# Editing a minibinder against a PqqD family protein

The target is a PqqD family protein from an Omnitrophica bacterium.

Target sequence: MMMKKTMVLHKNPEMVTRVLGDETLLLPIYKRADEIKCIYSLNKVASEVWKMINSKRILSEIKKLILKKFDTTKKEVDKEMQKFLKDLRRIKAIK

Starting binder: MLPIYPKPYGPEDENLVPMAFRNKDGSVTFKWANPEEMTDEEIQFHKDTLENLSEEELRAFLKFL

Every structure and binding outcome here is computed rather than measured.

## The first strand and the helices

Is the variant with serine in place of both Pro6 and Pro11 a stronger binder?

Prediction: Yes, stronger. On the binder's first strand, Ser6 still rests against target Cys38 and Tyr40. Loop residue 11 lets go of target Lys37, while binder Glu14 and Tyr9 gain hydrogen bonds to target Lys37 and Tyr30, respectively. Removing two rigid prolines may let the loop resettle. This variant becomes the template, the design on which new edits are made.

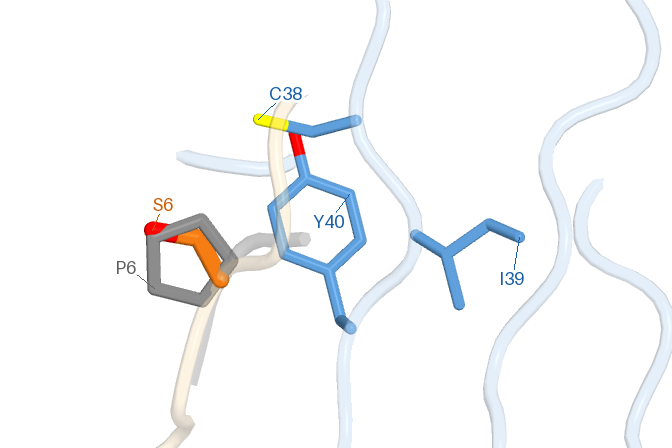
Serine (orange) in place of Pro6 (gray), beside target Cys38, Ile39 and Tyr40 (blue). Throughout, dashed lines are the polar contacts of just the one model drawn; some don't hold up in repeat predictions, and the text doesn't count them.

Do phenylalanine in place of Leu2, isoleucine in place of Leu16, valine in place of Lys47 and asparagine in place of Leu58 strengthen or weaken the complex?

Prediction: They weaken it greatly, and the binder cannot be placed reliably. In the template's helices, Lys47 hydrogen-bonds to the backbone of target Pro13, and Leu58 meets target Arg18 and Leu20. Losing either could matter, but no single edit can be blamed.

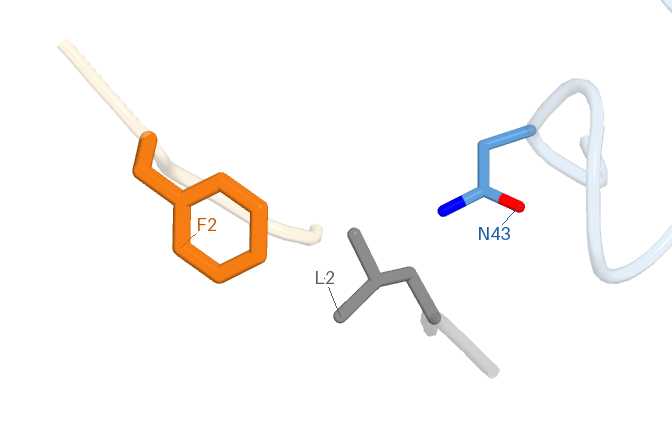
Phenylalanine in place of Leu2, overlaid on the template's pose near target Asn43.

Do alanine in place of Ile4 and valine in place of Leu62 make the binder stick better?

Prediction: No, binding worsens. Ile4 fills a largely hydrophobic patch that includes target Tyr40, Leu42, Phe84 and Leu88, and alanine is probably too short to do so. Residue 62 also shifts from target Leu25 to Ile39. The template stays.

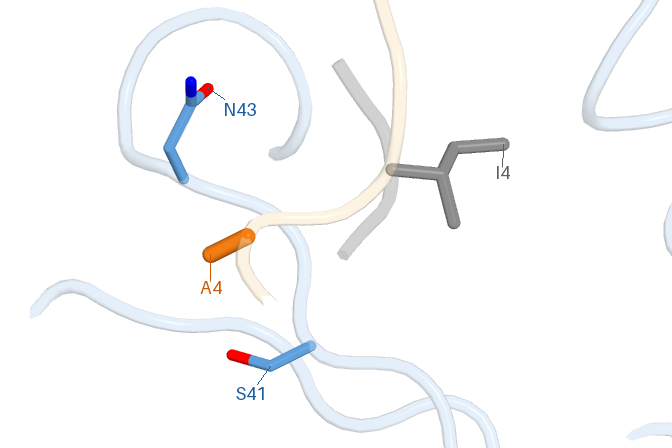
Alanine in place of Ile4 near target Ser41 and Asn43, with the template overlaid on the new pose.

## The N-terminal segment

Is binding preserved, improved or reduced with glutamine in place of Leu2 and asparagine in place of Pro3?

Prediction: Preserved. Both loop positions go from grazing target Asn43 to hydrogen-bonding with it, and Asn3 reaches target Ala46 and Phe84. The added contacts bring no clear benefit, so the edits are dropped.

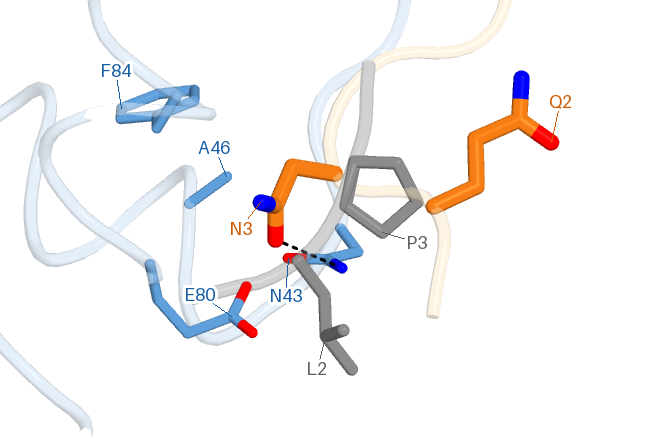
Glutamine in place of Leu2 and asparagine in place of Pro3, with target Asn43, Ala46 and Phe84.

Would glutamate in place of Ser6 and tyrosine in place of Lys7 be worth keeping?

Prediction: Yes, binding improves. Glu6 stays against target Tyr40 and adds a salt bridge to target Arg90. Tyr7 retains the backbone bond to target Ile39 and now packs there too, while binder Leu2 settles against target Val45, Ala46 and Val49. Charge pairing and hydrophobic burial may both help this new template.

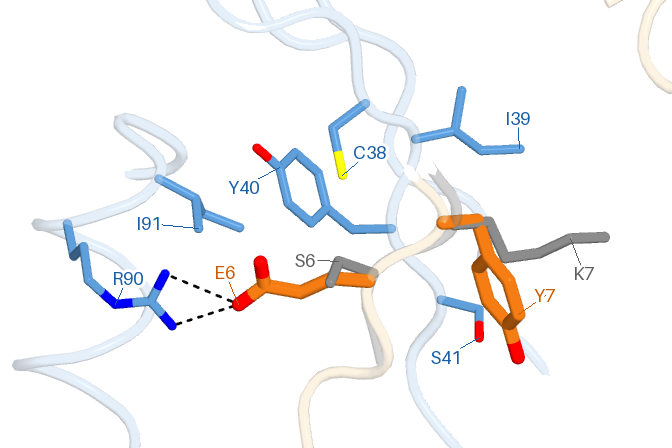
Glutamate in place of Ser6 and tyrosine in place of Lys7, with target Ile39, Tyr40 and Arg90.

## The first helix and the loops

Is the variant with asparagine in place of Lys47 and isoleucine in place of Leu53 a stronger binder?

Prediction: No, it is far weaker. Ile53 keeps the loop's backbone bond to target Arg18. Asn47 still touches target Ile29 but loses the bond to target Pro13, plausibly because it lacks lysine's reach.

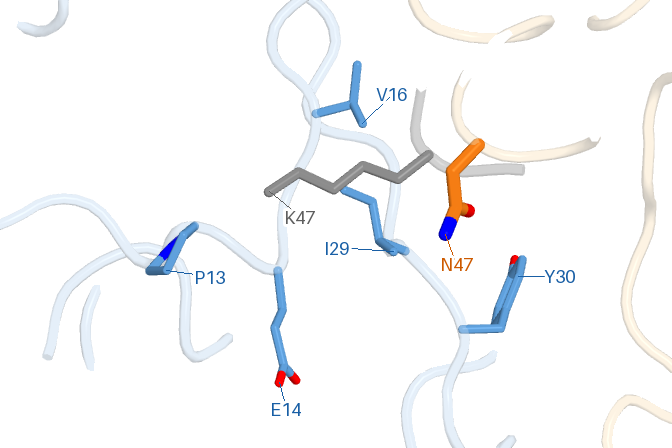
Asparagine in place of Lys47, with target Pro13 and Ile29.

Do proline in place of Ser11 and lysine in place of Glu14 strengthen or weaken the complex?

Prediction: They do neither. Residue 11 has little contact to lose, and residue 14 holds target Lys37 through its backbone, which may explain why reversing its charge is tolerated. Binder Tyr9 loses its bond to target Tyr30 without evident cost. The template stays.

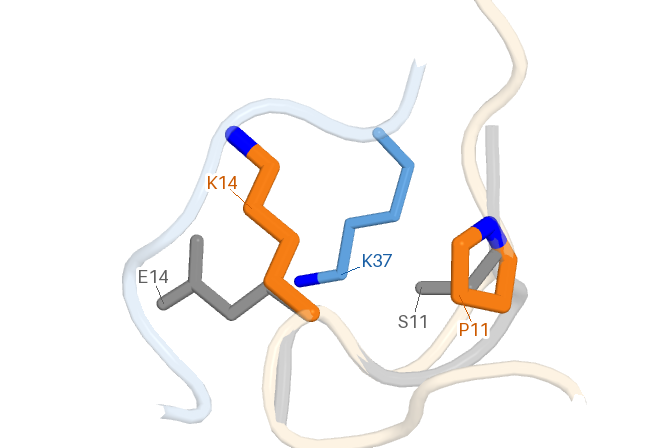
Proline in place of Ser11 and lysine in place of Glu14, near target Lys37.

Do leucine in place of Asn15 and tryptophan in place of Ser54 make the binder stick better?

Prediction: No, binding stays roughly where it was. Leu15 sits closer against target Ala33, a small surface to bury. Ser54 only brushes target Arg18, and tryptophan finds no lasting partner. Neither edit is kept.

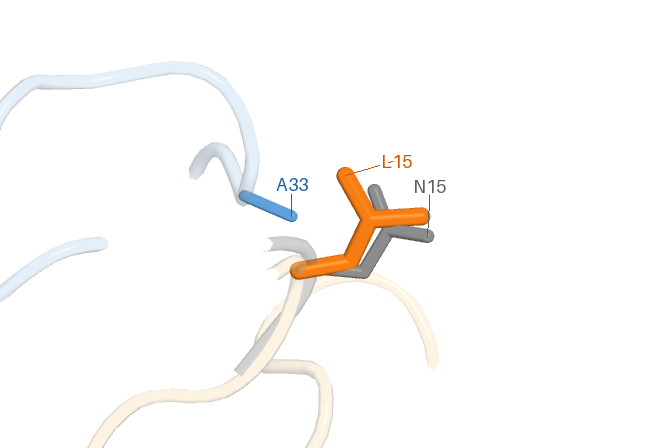
Leucine in place of Asn15, beside target Ala33.

Is binding preserved, improved or reduced with tyrosine in place of Met1 and isoleucine in place of Lys47?

Prediction: Sharply reduced. Residue 1 skims the target either way. Ile47 keeps contact with target Ile29, but its side chain cannot donate a hydrogen bond to target Pro13. Each replacement of Lys47 has accompanied a large predicted loss, suggesting that this bond matters, though none was tested alone.

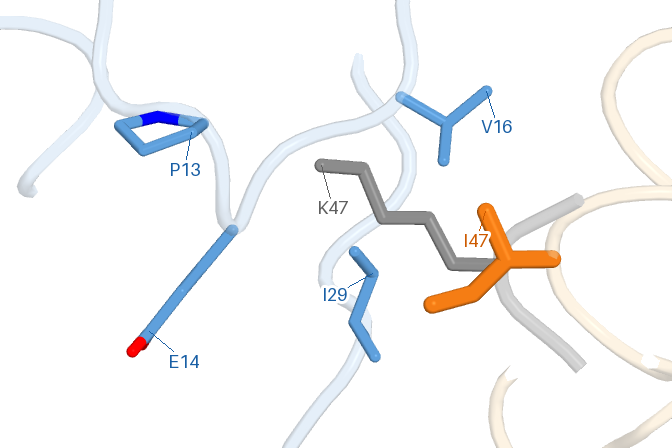
Isoleucine in place of Lys47, with target Pro13 and Ile29.

Would proline in place of Tyr9 and aspartate in place of Asn15 be worth keeping?

Prediction: No, binding declines steeply. Residue 15 remains peripheral, so proline, which lacks a backbone NH, is the likelier cause. Tyr9's hydrogen bonds to target Lys37 and Tyr30 vanish, along with its packing against target Cys38 and Ile39. Binder Leu2 also loses its hydrophobic contacts.

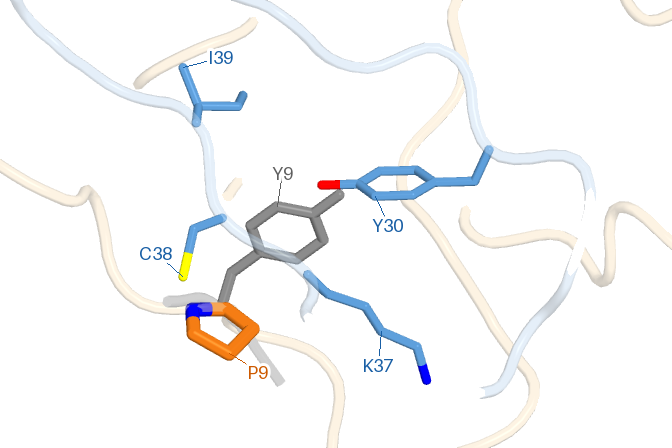
Proline in place of Tyr9, with target Tyr30, Lys37, Cys38 and Ile39.

Is the variant with lysine in place of Pro3, phenylalanine in place of Tyr9, aspartate in place of Gly10 and arginine in place of Ile43 a stronger binder?

Prediction: Yes, stronger. Lys3 adds backbone bonds to target Asn43, and binder Met1 and Leu2 gain bonds to target Asn43 and Glu80, respectively. Phe9 gives up the hydrogen bond to target Tyr30 but keeps tyrosine's packing and backbone bond. Asp10 has no stable contact, and Arg43 meets target Lys31 as isoleucine does. A better anchored N-terminus may explain the gain, and all four edits enter the template.

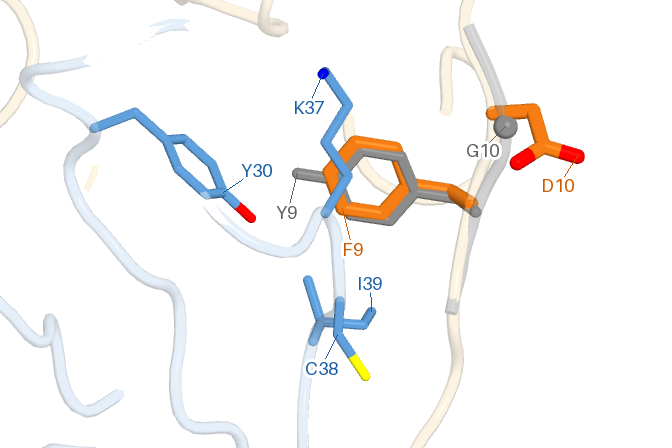
Phenylalanine in place of Tyr9 and aspartate in place of Gly10, with target Tyr30, Lys37, Cys38 and Ile39.

## Around the strand's hydrophobic patch

Do phenylalanine in place of Ile4 and glutamine in place of Glu6 strengthen or weaken the complex?

Prediction: They weaken it. Phe4 gains target Ile91 but loses target Phe84 and Leu88, while neutral Gln6 forfeits the salt bridge to target Arg90. An ill-fitting ring, the missing charge or both could be responsible.

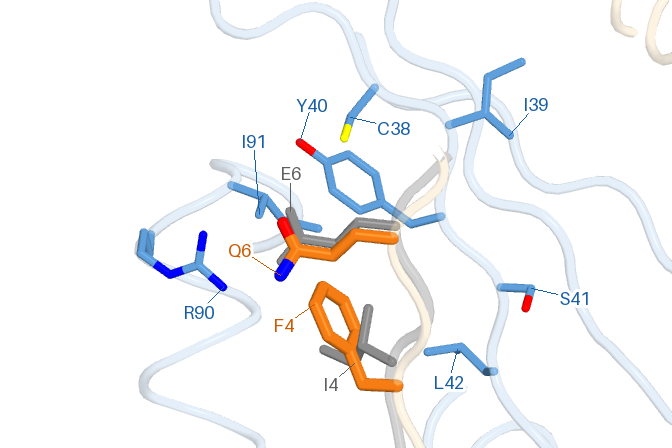
Phenylalanine in place of Ile4 and glutamine in place of Glu6, with target Tyr40, Leu42, Arg90 and Ile91.

Do methionine in place of Ile4, proline in place of Tyr5, alanine in place of Asn52 and isoleucine in place of Leu58 make the binder stick better?

Prediction: No, binding is about the same. Pro5 retains a backbone bond to target Ser41, Ala52 stays marginal, and Ile58 trades target Leu25 for Leu20. Met4 touches the same residues as Phe4, so its contacts don't explain the difference, though flexibility might. The template stays.

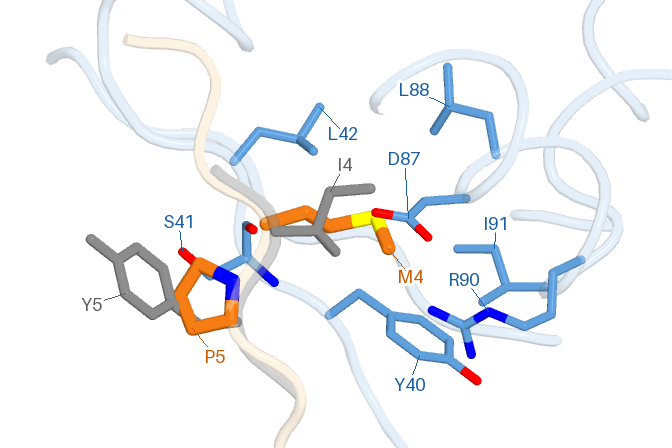
Methionine in place of Ile4 and proline in place of Tyr5, with target Tyr40, Ser41, Leu42 and Ile91.

Is binding preserved, improved or reduced with methionine in place of Leu2, arginine in place of Glu6 and phenylalanine in place of both Tyr5 and Leu62?

Prediction: Preserved. Met2 covers much the same surface as leucine, Phe5 keeps tyrosine's contacts, and Phe62 moves from target Leu25 to Ile39. Arg6 puts a like charge beside target Arg90, so the salt bridge seems dispensable, unless other edits compensate. None is adopted.

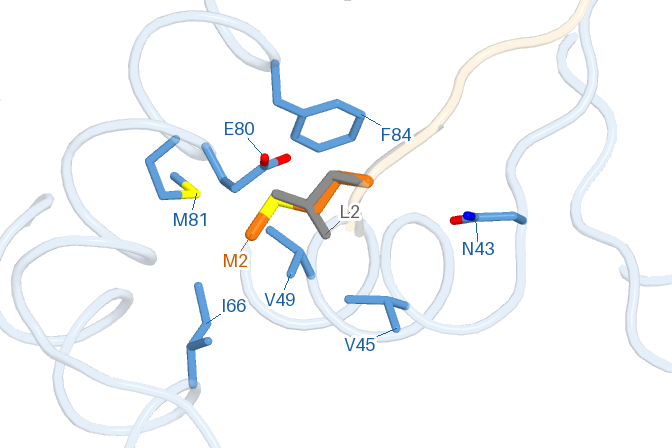
Methionine in place of Leu2, with target Val49, Glu80, Met81 and Phe84.

Would isoleucine in place of Met1 and valine in place of Ile4 be worth keeping?

Prediction: No, binding falls greatly. Val4, one carbon smaller, loses target Tyr40 and Leu88. Residue 1 stops packing against target Glu80, and binder Leu2 slips off target Met81. Since even smaller alanine at position 4 accompanies a milder loss in an earlier template, the N-terminal changes may contribute.

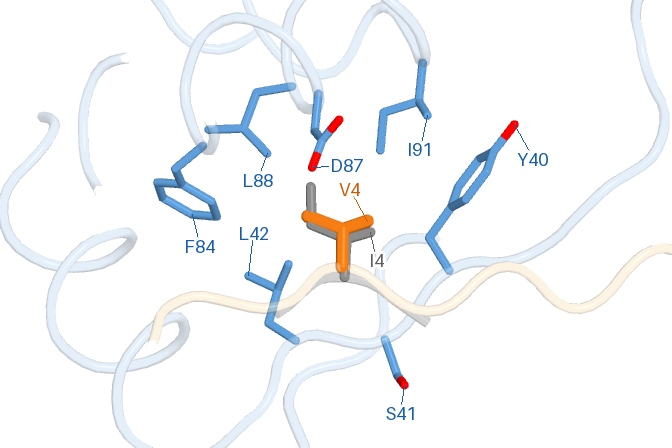
Valine in place of Ile4, with target Tyr40, Leu42, Phe84 and Leu88.

Is the variant with valine in place of Lys3, threonine in place of Tyr5, methionine in place of Pro35 and tryptophan in place of Glu51 a stronger binder?

Prediction: No, it is weaker. Val3 and Thr5 keep their backbone bonds, and Trp51 adds target Thr17. However, Thr5 loses target Asn43, Met35 trades target Lys31 for Lys37, and binder Glu36 releases target Arg32 and Ala33. Pro35 may help hold that loop in shape.

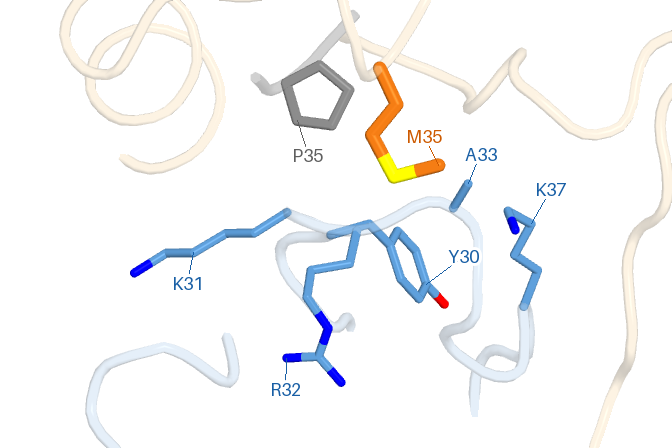
Methionine in place of Pro35, with target Tyr30, Lys31, Arg32, Ala33 and Lys37.

## The whole interface

The best design is the last template, carrying Lys3, Glu6, Tyr7, Phe9, Asp10, Ser11 and Arg43. It is predicted to bind far better than the start, with a confidently modelled interface.

Final binder: MLKIYEYPFDSEDENLVPMAFRNKDGSVTFKWANPEEMTDEERQFHKDTLENLSEEELRAFLKFL

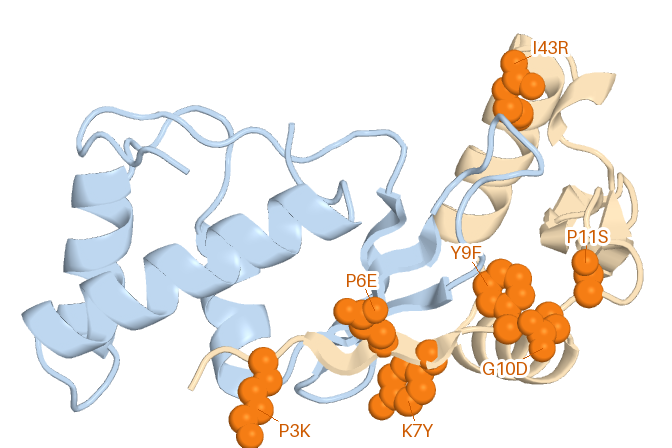
The final complex, with the target pale blue, the binder pale orange and changed side chains as orange spheres.

The predictions favor a binder whose backbone at positions 3, 5, 7 and 9 pairs with target Asn43, Ser41, Ile39 and Lys37. Alongside that pairing, they favor leucine or methionine at position 2, isoleucine or perhaps methionine at 4, and an aromatic ring at 9. Glutamate at 6 complements target Arg90 but appears optional. In the first helix, they favor lysine at 47, long enough to donate a hydrogen bond to target Pro13.

They argue against small side chains or phenylalanine at position 4, proline at 9, and shorter or nonpolar replacements for Lys47. Because every variant combines edits, these preferences remain inferences.